The target is signal peptidase I from Stappiaceae, an enzyme that cuts signal peptides from exported proteins. Its sequence here, which may be one domain of the protein, was: MLVLGFLLSWNDFLLLQARTYSTPSGSMLPTLQRGDHVVARQISASSEEGTQPRRGDIVIFNLPGEPQTAYLKRVVGLPGETLQVREGTVYLNGRPLARDKDSDYVEVNESGKRHSIPRFRETLPGGRSYETLDVTPQGVRDNTPVYEVPEGHVFVLGDNRDNSIDSRFPRVGFVPLQNITGVAEGVYFSGPEGGFVWRPLTAPEATSAPVE

The starting design was a minibinder of 74 residues: ELSEEELIRQINGPNAHADAIHADQNPDMAYYARLTFAYNEIKRNNAPDDPAALARMRAIAEKKDRVAERLAAQ

The binder met the site mainly through a loop and the helix that followed it, helix 2. The loop ran alongside the target strand carrying T20 to T23 and reached target S25, S27 and K73. Helix 2 lay across target L14, L15 and V39 and a group of target aromatics, Y188, F189, F196 and W198. Binder helices 1 and 3 added contacts at the edges.

Each mutant below was made from the current lead, initially the starting design, and compared with it. All structures and binding outcomes were computed predictions, with no measured affinities behind them.

## Mutant 1: I21M

I21M was expected to make little difference to binding, and the starting design remained the current lead. In the binder loop, I21 packed among target Y21, T23, I60, A70, Y71 and L72 and made a backbone hydrogen bond with A70. The longer, more flexible methionine only grazed target T20. Binder E4 also lost its salt bridge to target R141, H22 its packing on target P24, and D24 a hydrogen bond to target T20. The contacts did not explain why these losses cost so little.

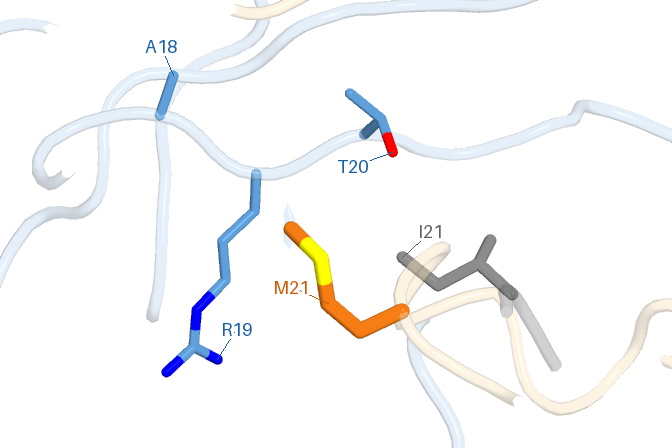
I21M near target A18, R19 and T20, with the old binder laid onto the new pose, the old side chain gray, the new one orange and target residues blue. Each close-up shows one of several predicted models, with close polar atoms joined by dashes; only those that persist from model to model count as bonds in the text.

## Mutant 2: T36Y

T36Y, in helix 2, was expected to hurt binding and was not kept. Both threonine and tyrosine rested against target W198, but the surroundings changed. Binder M29 and Y32 stopped packing on target Y188, and binder N40 lost its hydrogen bond to target W198. The large ring probably crowded an area where neighboring side chains already fitted the target's aromatics.

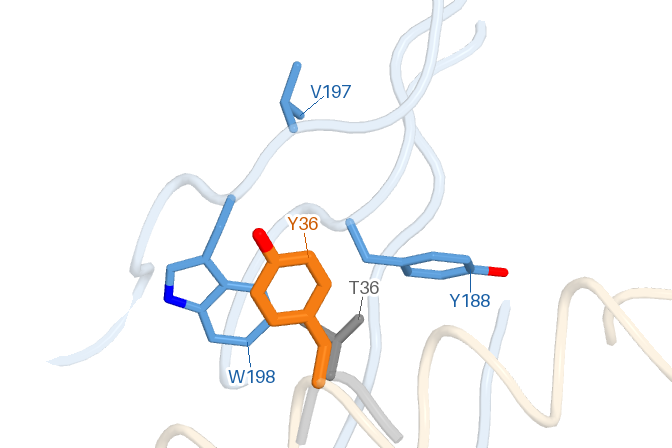
T36Y beside target Y188, V197 and W198.

## Mutant 3: D24I

The loop mutation D24I was expected to help, and this mutant became the current lead. Aspartate had hydrogen-bonded to target T20, H37 and Y188. Isoleucine gave up those bonds, kept the backbone bond to T20 and the packing on T20 and Y21, and added packing on target S22 and H37.

Burying a carboxylate means stripping away its water, so a branched nonpolar side chain may have suited this spot better. The predicted gain came despite the loss of binder E4's salt bridge to target R141 and binder Y32's contact with target Y188.

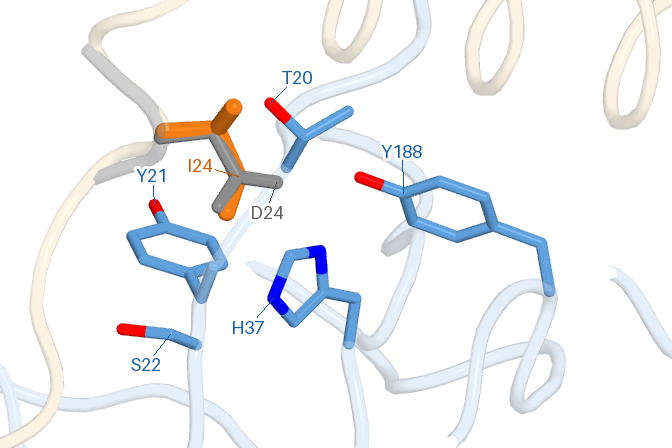
D24I among target T20, Y21, S22, H37 and Y188.

## Mutant 4: A33N

A33N was expected to hurt badly, so the current lead kept its alanine. That methyl group pointed from helix 2 toward target T20, V39 and Y188. With asparagine, the binder could not be placed reliably on the target. A likely reason is that the larger, polar amide had too little room in this snug, largely nonpolar space.

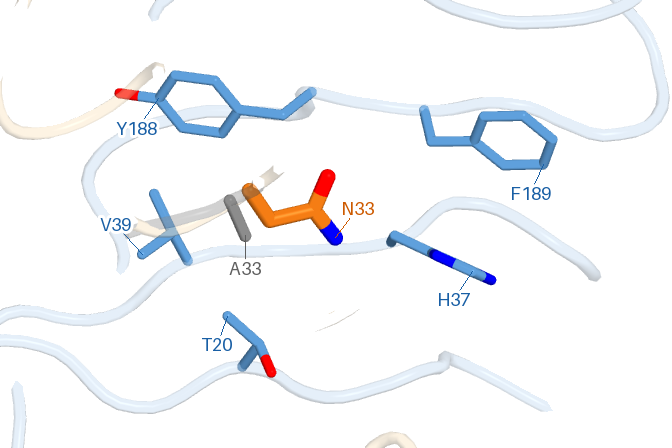
A33N with target T20, H37, V39, Y188 and F189.

## Mutant 5: N12T

With N12T, predicted binding fell sharply, and the mutation was dropped. Binder N12, in helix 1, had no consistent contact with the target, and the mutant gave no trustworthy complex, so contacts offered no explanation. Asparagine often supports the turn at the end of a helix, and threonine may have disturbed the path into the binding loop, but that is conjecture.

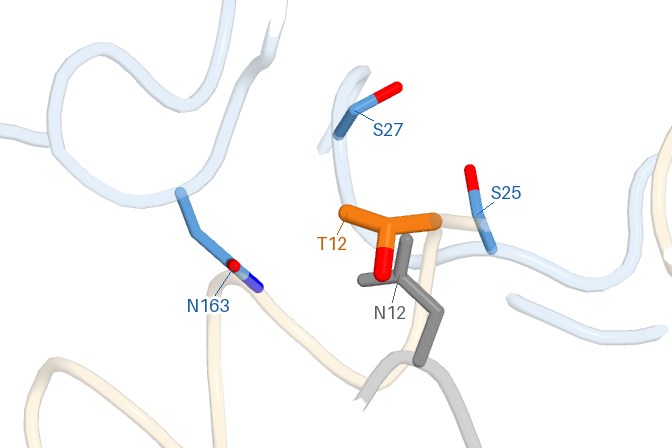
N12T laid onto the current lead's pose, near target S25, S27 and N163.

## Mutant 6: A33R

A33R was expected to hurt severely and was set aside. Where alanine had fitted against target T20, V39 and Y188, arginine brought a long chain and a positive charge, and no dependable bound arrangement emerged. Taken with asparagine, this suggested that helix 2 lay too close to the target here to accept a larger residue.

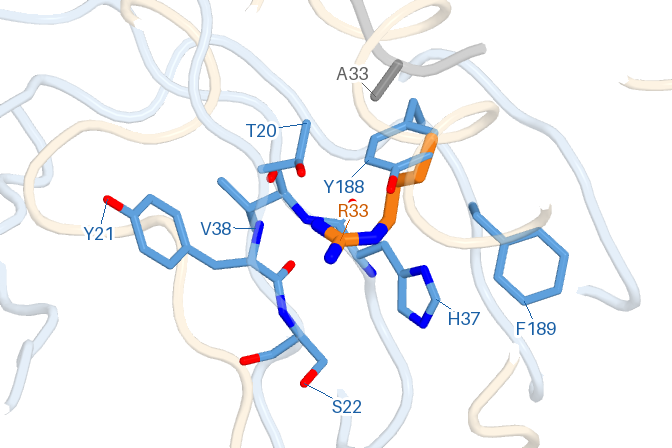
A33R overlaid on the current lead's pose, with target residues including T20, H37, Y188 and F189.

## Mutant 7: A20W

For A20W, the prediction was a large loss of binding, and the current lead stood. Binder A20 sat in the loop, only brushing target P24, T69, A70 and Y71. The tryptophan mutant had no well-defined position on the target. Light contact need not mean spare room, and the indole may have kept the neighboring loop residues from seating.

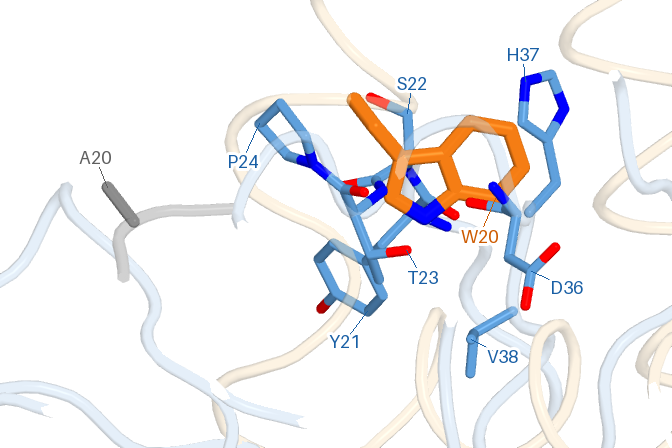
A20W placed on the current lead's pose, near target Y21 to P24 and D36 to V38.

## Mutant 8: E5D

E5D was expected neither to help nor to hurt, and it was not carried forward. Neither residue made a lasting target contact from this position in helix 1. Shortening the side chain by one carbon while keeping its charge presumably changed little that the target could sense.

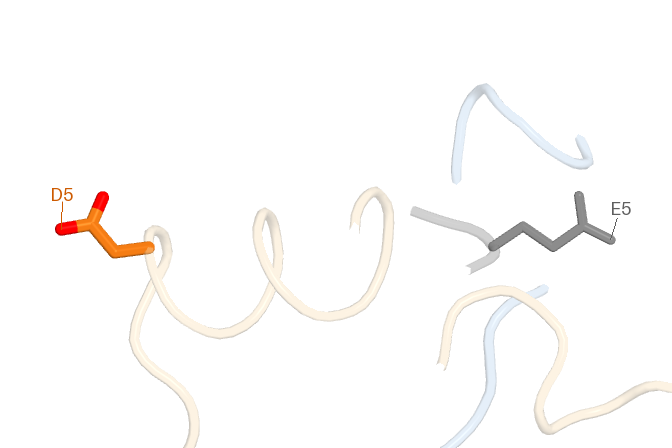
E5D with the old binder laid onto the new pose and no target residue close enough to draw.

## Mutant 9: F37D

F37D was expected to hurt greatly and was rejected. From helix 2, the phenylalanine touched target L14, Q17, A18, V39, R41 and E185, spanning a helix and the adjacent strands. Aspartate left the binder's placement uncertain. It probably hurt both by removing a broad nonpolar surface and by putting a negative charge near hydrophobic side chains and target E185.

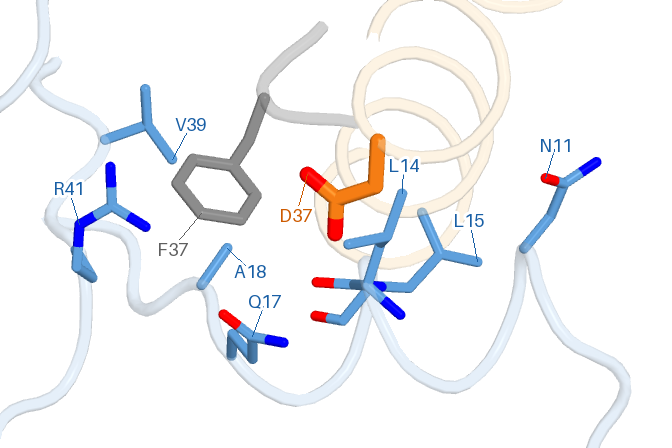
F37D superimposed on the current lead's pose, with target residues including L14, Q17, A18, V39 and R41.

## Mutant 10: D19L

D19L brought a steep drop in predicted binding, so aspartate stayed. In the binder loop, D19 hydrogen-bonded to target S25 and S27 and formed a salt bridge with target K73. No convincing complex was modelled with leucine. Although similar in shape, its side chain can neither accept hydrogen bonds nor balance the lysine's charge, which likely accounts for the loss.

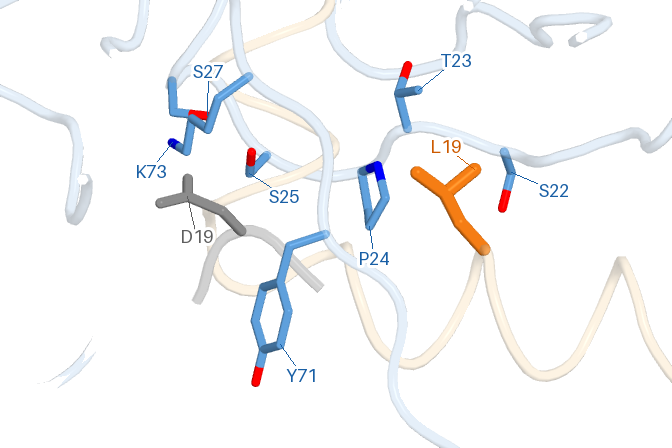
D19L laid onto the current lead's pose, with target residues including S25, S27, Y71 and K73.

## Mutant 11: R56M

R56M, in helix 3, left expected binding about where it was and was not adopted. Arginine had hydrogen-bonded to target N11, whereas methionine leaned on target L7. One modest contact at the edge of the site may simply have made up for the other.

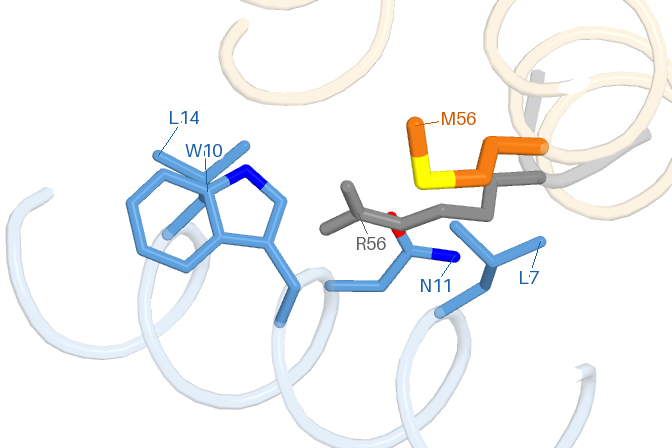
R56M beside target L7, W10, N11 and L14.

## Mutant 12: N40W

N40W was predicted to be roughly neutral, leaving the current lead unchanged. The asparagine in helix 2 both packed against target W198 and hydrogen-bonded to it, while tryptophan kept only the packing. There seemed to be room for a large ring, and contact between the two indoles may have offset the missing bond.

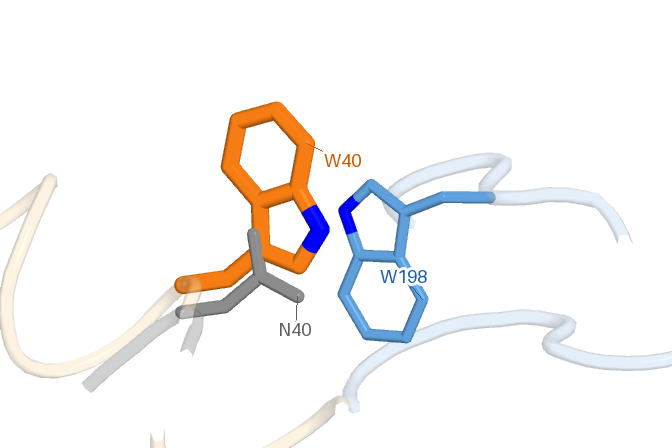
N40W next to target W198.

## Mutant 13: D19A

D19A was expected to hurt heavily and was discarded. Alanine removed the carboxylate that had engaged target S25, S27 and K73, and the binder had no reliable bound position. Since a small nonpolar residue fared poorly just as leucine had, the loss of those polar interactions was a likelier explanation than crowding.

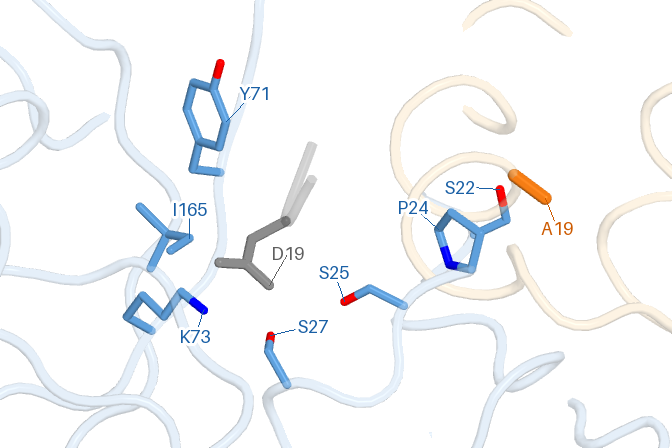
D19A overlaid on the current lead's pose, with target residues including S25, S27, K73 and I165.

## Mutant 14: A20L

A20L made predicted binding much weaker, and alanine was retained. Its glancing contacts with target P24, T69, A70 and Y71 gave way to a complex too uncertain to interpret. Leucine is considerably smaller than tryptophan, so this second result suggested that the loop could not take even moderate bulk here.

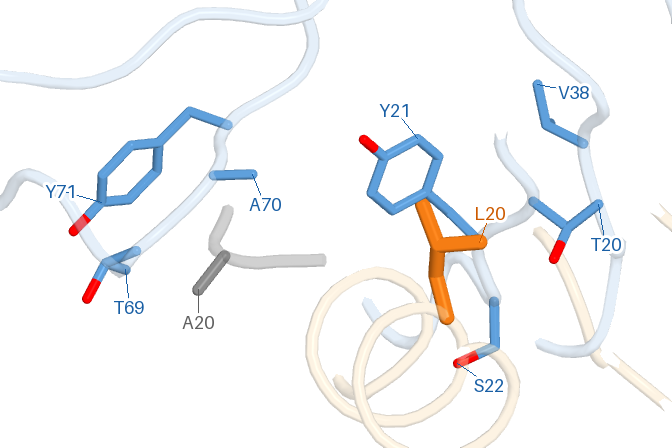
A20L placed on the current lead's pose, near target T20 to S22, V38 and T69 to Y71.

## Mutant 15: A52E

Expected binding held steady with A52E, and the mutation was not taken up. At this position in helix 3, neither alanine nor glutamate touched the target consistently. The added charge presumably faced solvent, where it would have little bearing on the interface.

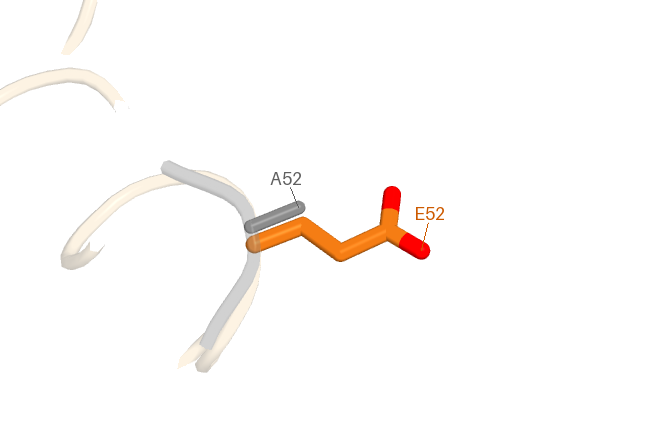
A52E, with no target residue near enough to be shown.

## Mutant 16: H22K

H22K, in the loop, was expected to hurt a great deal and went no further. Histidine had lain against target P24 while its backbone hydrogen-bonded with that of target S22. The lysine mutant could not be positioned with confidence. Lysine can make the same backbone bond, so the cause may have lain in exchanging a compact, flat ring for a flexible charged chain.

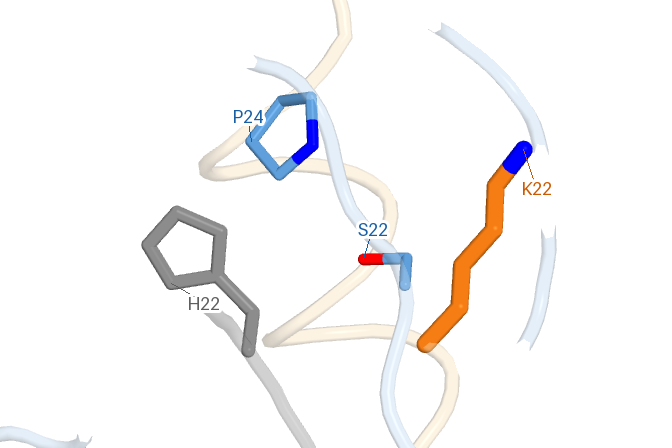
H22K superimposed on the current lead's pose, beside target S22 and P24.

## Mutant 17: A33G

A33G was expected to help greatly, and this mutant, which also carried D24I, became the current lead. Alanine had pressed against target T20, V39 and Y188, whereas glycine only skimmed them. The new contacts appeared nearby: binder M29 gained a backbone hydrogen bond to target Y188, and binder Y32 regained its packing on that ring. Binder E41 also no longer sat close to the like charge of target E185.

Glycine usually costs a helix some stability. Here, removing a single methyl group probably let helix 2 settle more closely against the target, which more than repaid that cost.

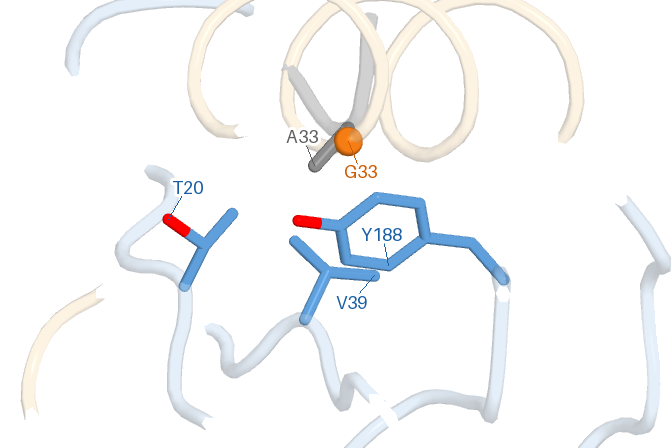
A33G facing target T20, V39 and Y188.

## Mutant 18: G33W

G33W was expected to hurt severely, so glycine stayed. Tryptophan packed against target V39, Y188 and W198 where glycine had made only slight contact, but the binder shifted on the target. Binder A23 picked up contact with target Y21, and binder R34 with target L16. Meanwhile, binder M29 lost its packing on target H37 and F189 and its backbone bond to Y188. The indole probably pushed helix 2 out of place, in keeping with the poor predictions for asparagine and arginine here.

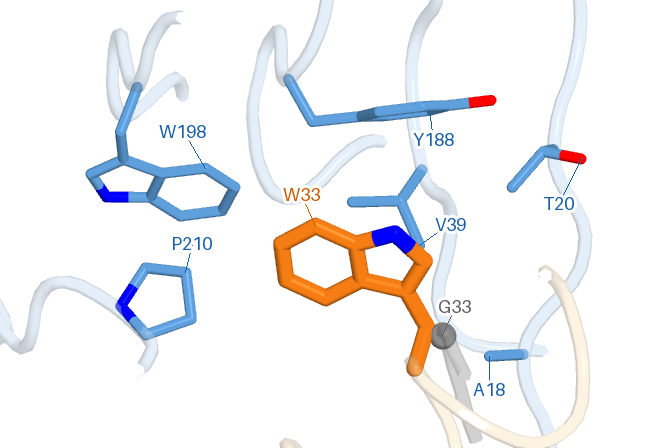
G33W with the old binder laid onto the new pose, among target residues including T20, V39, Y188 and W198.

## The final design and its site

The best design overall was mutant 17, D24I/A33G, which was predicted to bind far better than the start and had a confidently modelled interface. Its sequence was: ELSEEELIRQINGPNAHADAIHAIQNPDMAYYGRLTFAYNEIKRNNAPDDPAALARMRAIAEKKDRVAERLAAQ

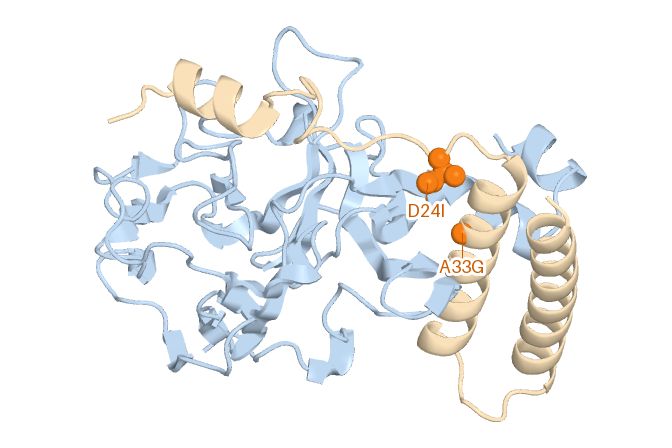
The whole final complex, with the target pale blue, the binder pale orange and the D24I/A33G positions as orange spheres.

In the binder loop, the predictions favored aspartate at 19 to engage target S25, S27 and K73, a small residue at 20, histidine over lysine at 22, and nonpolar isoleucine over aspartate at 24. Binder I21 filled a largely hydrophobic pocket, although methionine fared about as well.

In helix 2, they favored glycine at 33, which appeared to let binder M29 and Y32 sit well against target Y188. They also preferred compact threonine to tyrosine at 36 and a broad nonpolar ring to aspartate at 37. Binder positions 5, 40, 52 and 56 tolerated the one substitution tried at each, without gain.

The predictions argued against adding bulk at binder positions 20, 33 or 36, removing the carboxylate at 19, or introducing one at 37. They also favored leaving binder N12 alone, even though it had no lasting contact with the target.